# Reading the interface between a minibinder and a HEPN domain protein

The surface covered by this binder is mostly helical, bordered by loops, and mixes hydrophobic side chains with polar and charged ones. It belongs to a HEPN domain-containing protein from Nostocales.

Target sequence: MAIPFTDREMEKAWSQNLCAYKNSQETSRTNAHRLLLFYAVECGLKAILMKRKGHKRSDSCTDISECQHNINKLLDCLGAGGSLNLPEIFISEVFDTRNNKEERKLNSGQINQMWRYGGKVISIVTQKQKASDEDIENKLLAISKWIMGEIERL

Starting minibinder, 68 residues: SDEEEKREIRRALKEARDMAATLEIIIPFDIAEAKPGNEDDEEEIREMKSQLSDERDAIEDLERRLAQ

Modelled complex:
């Protein structure tokens, strides 16, 4: 049985992880810091979802279990608008068993795995626009500002 | 050069320390959210714990190499 978190505990996880992220220097941030920001954003979105739906416990909120780590699904559940959505990305290529380059495409629910294992953002899938880890980090920061505004209205 | 090697070791050390610190923060929360008996959740936790152990080992090795 999963341990239920309260909406207050989820919000606390949001603020503590964001604070830990912000305590790092911008010029020295690594993928570990980006992962921490991803996790903070996830917790913040879940906290808003629980508070809006009146769920005091995370195990009572089916939207949380259905969304898991997918930031865009969480944003959609909250009606945040498409401008905040994380894009699909291509990360660094690998070679298949025939020595051909293999493109690796990730959606918004897979970005945390990439940063955990040292992958690098190469481009946004739309028109293969060149992009970086910092570009995705900045999109997560935009979501974090939206979260701060929503929590203040609650 | 020796200076270039030490710069690479320091960069690798920073990356390993940062990842270990982050995993120490998120693993307990992930454990608490996991559904008991869910294979995907249990595998993710195992992978994160294994990675934390590997990062700690790497830190020890890199610190030793830097001290030489």
């Amino acid at each position: 049985m999963a341990i239920p978190f309260t909406d207050r505990e989820m919000e606390k996880a949001w603020s503590q992880n964001l604070c830990a992220y912000k305590n790092s220097q911008e010029t020295s941030r690594t993928n570990a810091h980006r992962l921490l920001l991803f996790y903070a954003v996830e917790c913040g979105l879940k906290a808003i979802l629980m508070k809006r739906k009146g769920h005091k416990r995370s195990d009572s909120c089916t939207d949380i279990s259905e969304c898991q780590h997918n930031i865009n699904k969480l944003l959609d559940c909250l009606g945040a608008g498409g401008s905040l959505n994380l894009p699909e990305i291509f990360i660094s290529e690998v070679f298949d068993t025939r020595n051909n380059k293999e493109e690796r495409k990730l959606n918004s629910g897979q970005i945390n795995q990439m940063w955990r294992y040292g992958g690098k953002v190469i481009s946004i899938v739309t028109q293969k626009q060149k992009a970086s880890d910092e570009d995705i980090e900045n999109k997560l920061l935009a979501i974090s500002k939206w979260i701060m505004g929503e929590i203040e209205r609650l | 050069s020796d200076e270039e090697e030490k710069r690479e070791i320091r960069r690798a050390l920073k990356e390993a320390r940062d990842m270990a610190a982050t995993l120490e923060i998120i693993i307990p929360f992930d454990i608490a959210e996991a559904k008991p008996g869910n294979e995907d959740d249990e595998e993710e936790i195992r992978e994160m714990k294994s990675q934390l152990s590997d990062e700690r080992d790497a830190i020890e090795d890199l610190e030793r190499r830097l001290a030489q």

All structures and binding outcomes here are computed from modelled interfaces, not measured. Each mutant is built on the current lead, initially the starting design, and compared with it. Changes carry forward only when a mutant takes the lead.

## 1. E15->Q + D18->Y

What follows from replacing two acids in the binder's first helix? Predicted affinity decreases sharply. D18 hydrogen-bonds to target T30 and rests against target H33, while E15 only grazes target T30. The mutant cannot be placed reliably. Disrupting the D18 contacts is a plausible cause, but the changes are not tested separately.

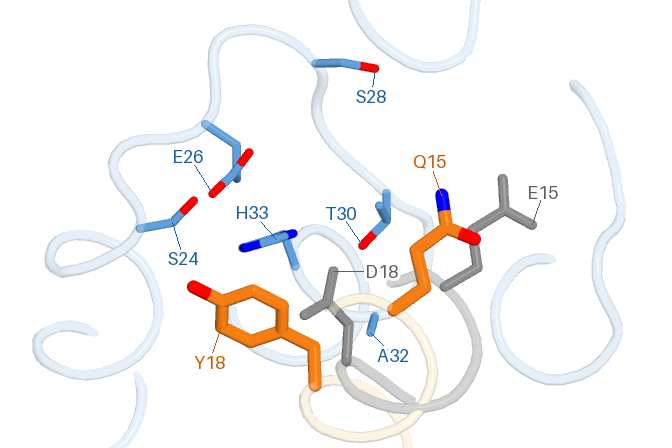
D18->Y + E15->Q near target T30 and H33, with old side chains gray, new ones orange and target residues blue. In every panel, a dashed line is a polar contact in that particular model; the discussion ignores those that don't recur across predictions.

## 2. F29->Y

Does adding a hydroxyl to this ring matter? The prediction stays about level. The ring remains against target F5, Y39 and C43 and leaves target M10, and the hydroxyl finds no hydrogen-bond partner on the target.

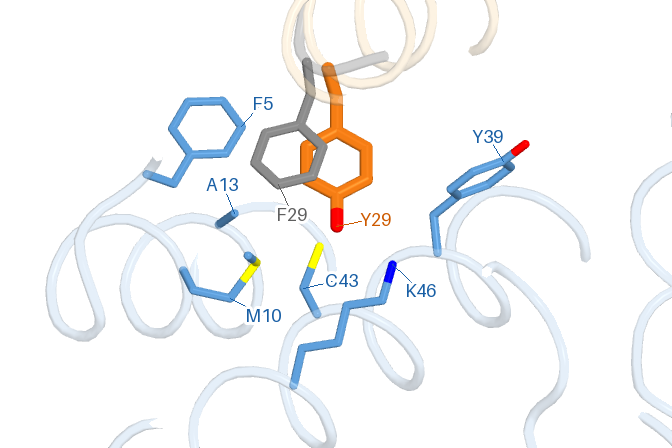
F29->Y among target F5, M10, Y39 and C43.

## 3. K35->R + E47->F

How do a loop arginine and a second-helix phenylalanine fare? Predicted affinity hardly moves. R35 reaches target Q68, while F47 gives up a salt bridge to target R116 and a hydrogen bond to target Y117. Either the effects cancel or both are small.

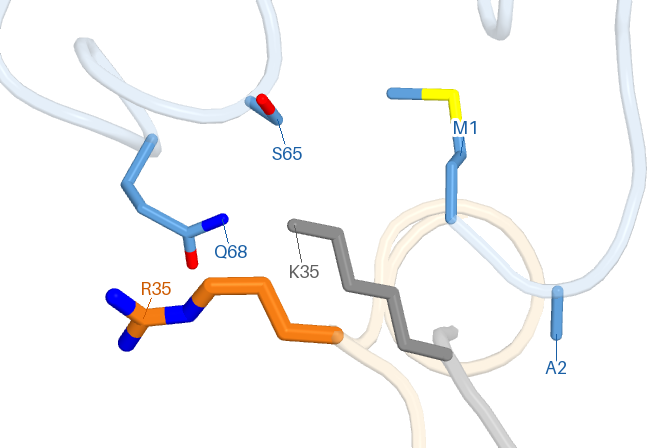
K35->R near target A2, S65 and Q68.

## 4. E47->K

What if the charge at binder position 47 is reversed? The modelled interaction is about as strong as before. The bonds to target R116 and Y117 disappear again, suggesting that they are dispensable, although a new hydrogen bond from binder D30 to target Y39 may compensate.

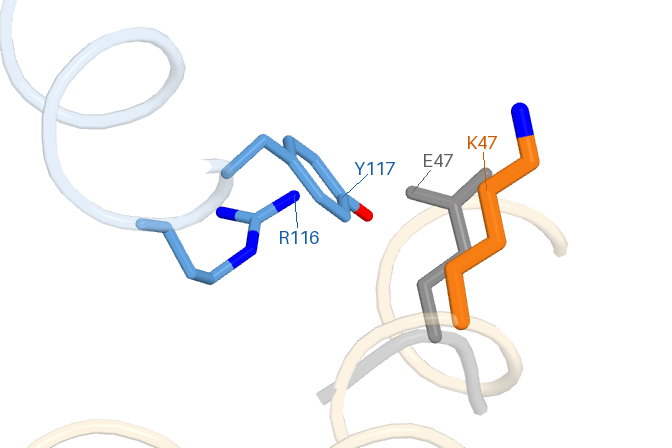
E47->K beside target R116 and Y117.

## 5. M19->Q + L23->V

What happens when one hydrophobic residue turns polar and another shrinks? This mutant comes out far behind in the prediction. In the current lead, both lie against target R116, and M19 also meets target A32. No dependable binding arrangement emerges for the mutant, so lost nonpolar packing is only a likely explanation.

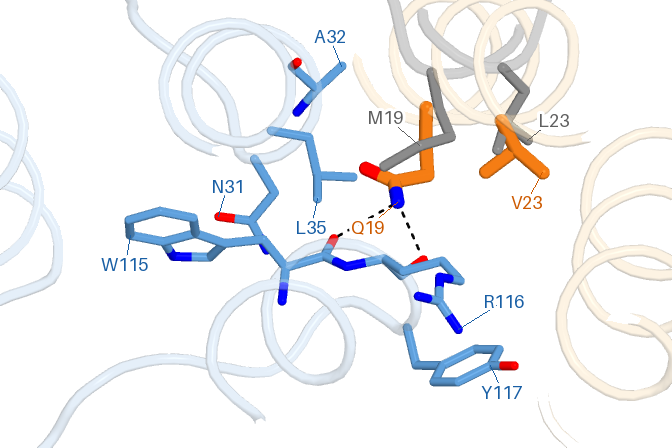
M19->Q + L23->V near target A32, L35 and R116.

## 6. E33->M

How does methionine compare with glutamate here? Predicted affinity increases, and this mutant becomes the current lead. E33 forms a salt bridge with target K46 but also sits near the negative target E42. Methionine fits against target F5, M10 and K46, probably relieving repulsion while adding hydrophobic contact. Binder D30 also gains a hydrogen bond to target Y39, though binder F29 loses some packing.

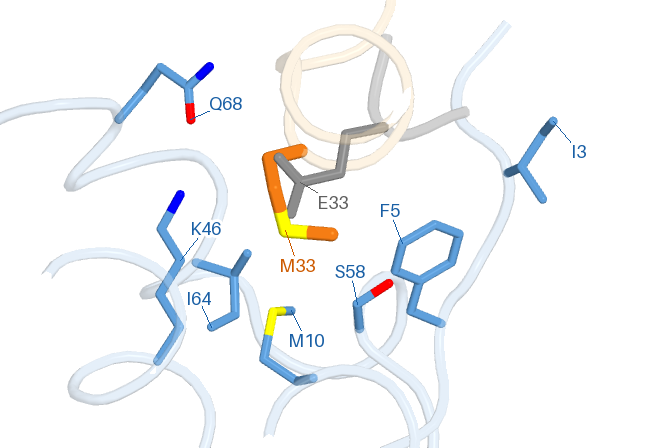
E33->M among target F5, M10 and K46.

## 7. D30->E + D41->F

What comes of lengthening one acid and making another aromatic? The modelled interaction gets weaker. E30 keeps hydrogen bonds to target Y39 and H69, loses that to target Q68, and approaches the like-charged target E42. F41 settles against target Q68. Repulsion in this particular arrangement may contribute, but either change could be responsible.

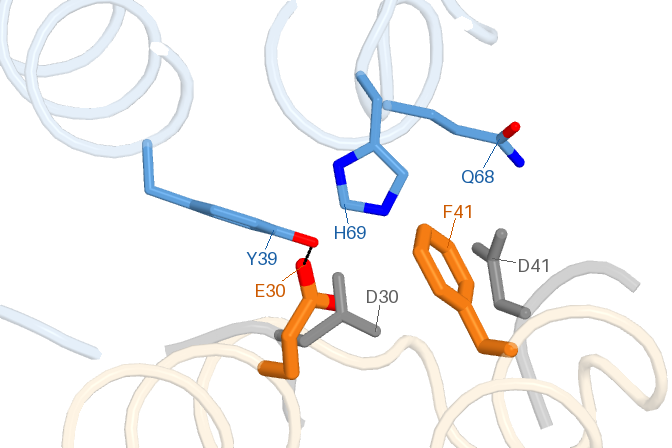
D30->E + D41->F near target Y39, Q68 and H69.

## 8. M33->I + E44->Q

Where do a branched side chain and a neutral amide leave the design? It falls far behind in the prediction. I33 touches target M10 but lacks methionine's contacts with target F5 and K46. Q44 still hydrogen-bonds to target H69, but no longer to target N112, and binder D30 loses its bond to target Y39. Shorter reach and thinner hydrogen bonding may both matter.

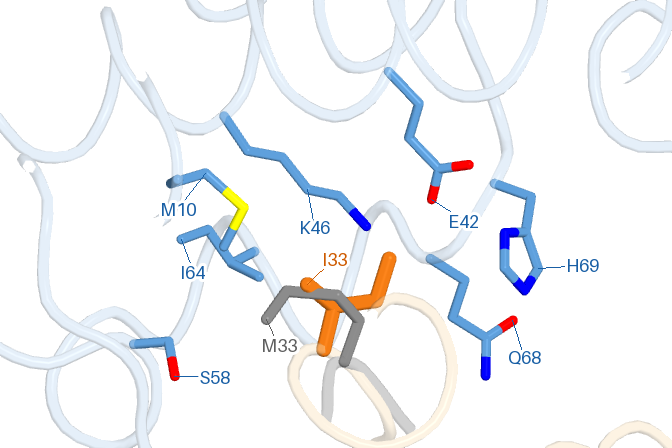
M33->I near target M10, E42 and K46.

## 9. K35->P

What does proline do in the binder's loop? Predicted affinity decreases. K35 leans on target S65 and forms a salt bridge with target E66, whereas proline only brushes target A2 and S65. Binder D30 also loses its bond to target Y39. The lost contacts or a more constrained backbone could explain the result.

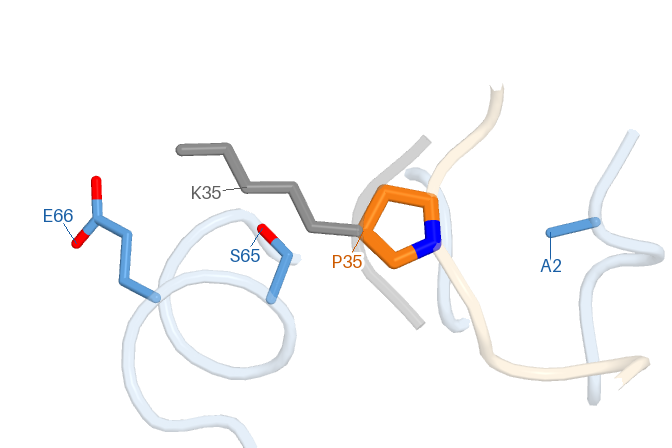
K35->P near target A2, S65 and E66.

## 10. D18->E + K35->R

Do two charge-preserving changes make a difference? The mutant comes out behind in the prediction. E18 keeps the hydrogen bond to target T30 but leaves target H33, and nearby binder K14 loses hold of target S28. R35 lacks the salt bridge to target E66. Side-chain geometry seems to matter beyond charge, at one site or both.

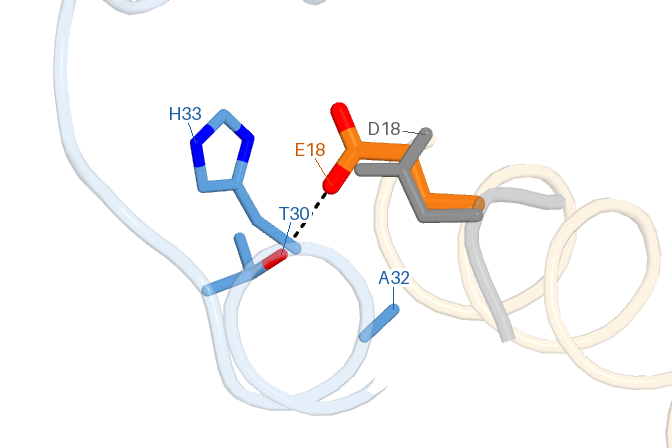
D18->E beside target T30, A32 and H33.

## 11. T22->V + A32->R

What is the effect of putting valine and arginine in the binder's first helix? The modelled interaction gets stronger, and both changes join M33 in the current lead. V22 gives up a hydrogen bond to the backbone of target A32 but stays nestled against target A32, L35 and L36, a patch suited to nonpolar groups. Where alanine only touches target F5, R32 adds hydrogen bonds to the backbone of target I3 and P4 and a salt bridge with target E9. Those contacts are suggestive, though neither change is tested alone.

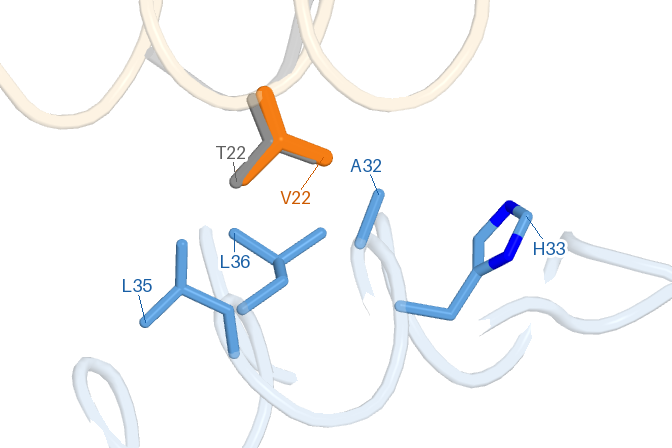
T22->V beside target A32, L35 and L36.

## 12. M19->R + M48->S

How does the binder respond when two methionines become polar? Predicted affinity decreases steeply. Both methionines contact target R116, and the mutant has no trustworthy placement. Arginine would bring like charge toward that residue and serine would offer less packing surface, so either could plausibly unsettle the site.

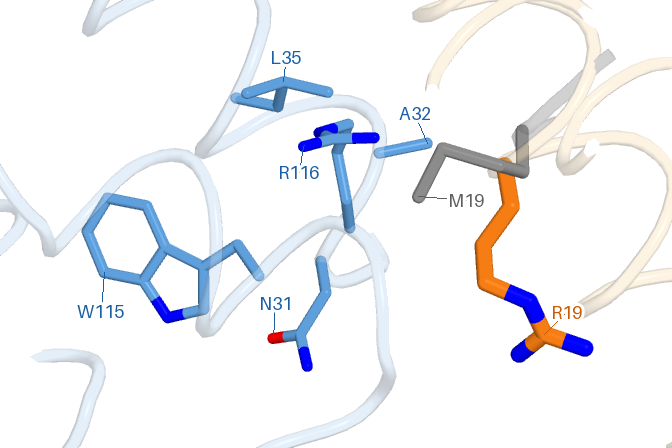
M19->R, laid onto the earlier design's pose, near target A32, L35 and R116.

## 13. F29->Y + D30->E

What happens when these previously tried changes meet in the current lead? The pair comes out ahead in the prediction and is carried forward. Y29 now hydrogen-bonds to target E42 and K46 and adds contact with target Y39 and C43. E30 hydrogen-bonds to target Y39 and H69, whereas D30 in the preceding lead merely rests on that tyrosine. The contrast with mutants 2 and 7 suggests that a change's value depends on the changes accompanying it.

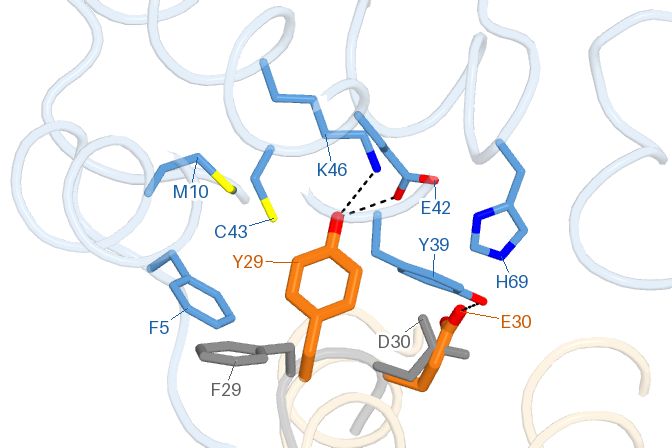
F29->Y + D30->E among target Y39, E42, K46 and H69.

## 14. E30->K

How does a positive charge fare at binder position 30? The modelled interaction gets much weaker. Lysine still bonds to target H69 but loses the hydrogen bond to target Y39, and binder Y29 loses its bond to target K46. An acid appears to suit this polar network better, even with target E42 nearby.

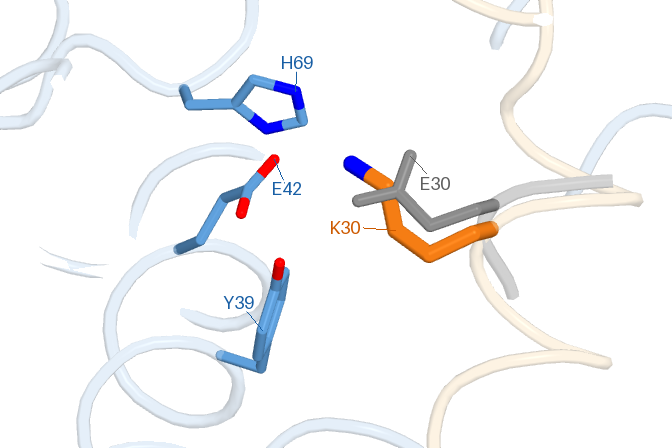
E30->K near target Y39, E42 and H69.

## 15. Y29->F + R32->Y

What if one ring loses its hydroxyl and the arginine becomes tyrosine? There is a large decrease in predicted affinity. F29 cannot hydrogen-bond to target E42 or K46. Y32 lies against target I3 and F5 without arginine's backbone hydrogen bonds or its salt bridge to target E9. Either set of losses could contribute.

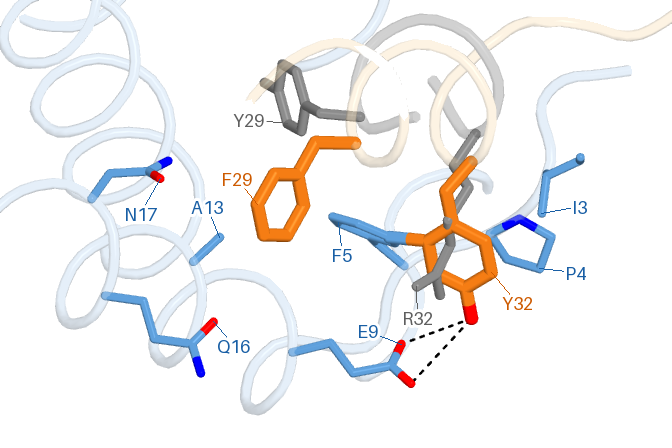
Y29->F + R32->Y near target I3, P4, F5 and E9.

## 16. Y29->I

How does isoleucine compare with the aromatic ring? Predicted affinity is essentially unchanged, and the current lead keeps Y29. I29 touches only target F5, with no bonds to target E42 or K46. The contacts do not explain this tolerance, which hints that replacing R32 is the costlier part of mutant 15.

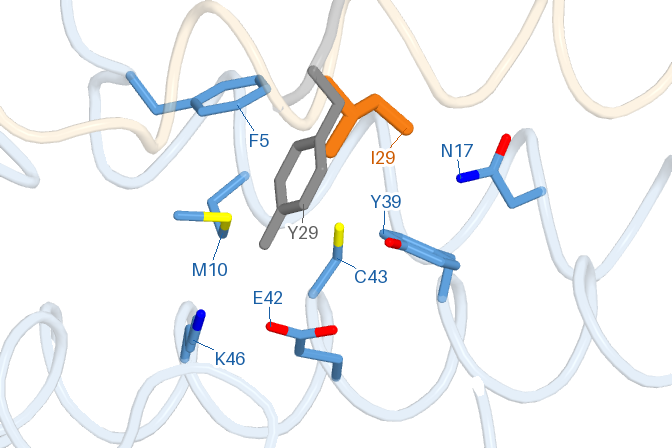
Y29->I among target F5, Y39, E42 and K46.

## The resulting design

Mutant 13 is the best overall, combining T22->V + F29->Y + D30->E + A32->R + E33->M. It comes out far ahead of the start in the prediction, with a confidently modelled interface.

Final sequence: SDEEEKREIRRALKEARDMAAVLEIIIPYEIRMAKPGNEDDEEEIREMKSQLSDERDAIEDLERRLAQ

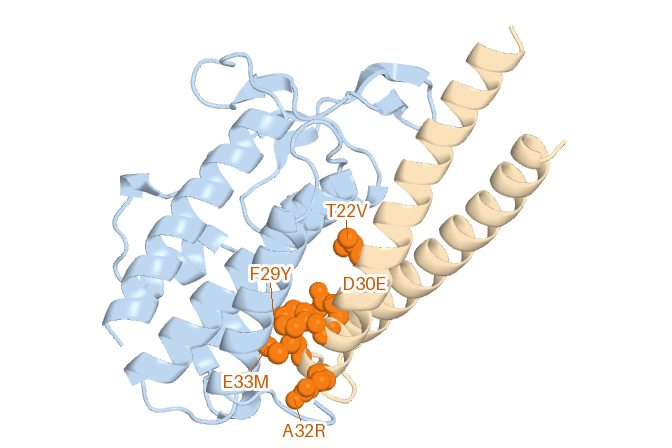
The final complex, with the target pale blue, the binder pale orange and side chains that differ from the start as orange spheres.

## What this target wants from a binder

The binder's first helix carries most of the interface. Along it, the predictions favor a flexible hydrophobic residue at position 33, against target F5 and M10, and an acid at position 30, facing target Y39 and H69. They also favor, as a pair, valine at 22 against target L35 and L36 and arginine at 32 reaching target E9 and the nearby backbone. Binder position 29 accepts tyrosine or isoleucine, and position 47 need not form a salt bridge.

On the evidence of paired changes, the predictions favor keeping binder D18 by target T30 and H33, binder E44 by target H69, and the nonpolar binder residues M19, L23 and M48 around target R116. They argue against making that cluster polar, lengthening the side chain at 18, or combining isoleucine at 33 with glutamine at 44. Single changes give the clearest predicted things to avoid in the binder: lysine at 30, glutamate at 33 and proline at 35.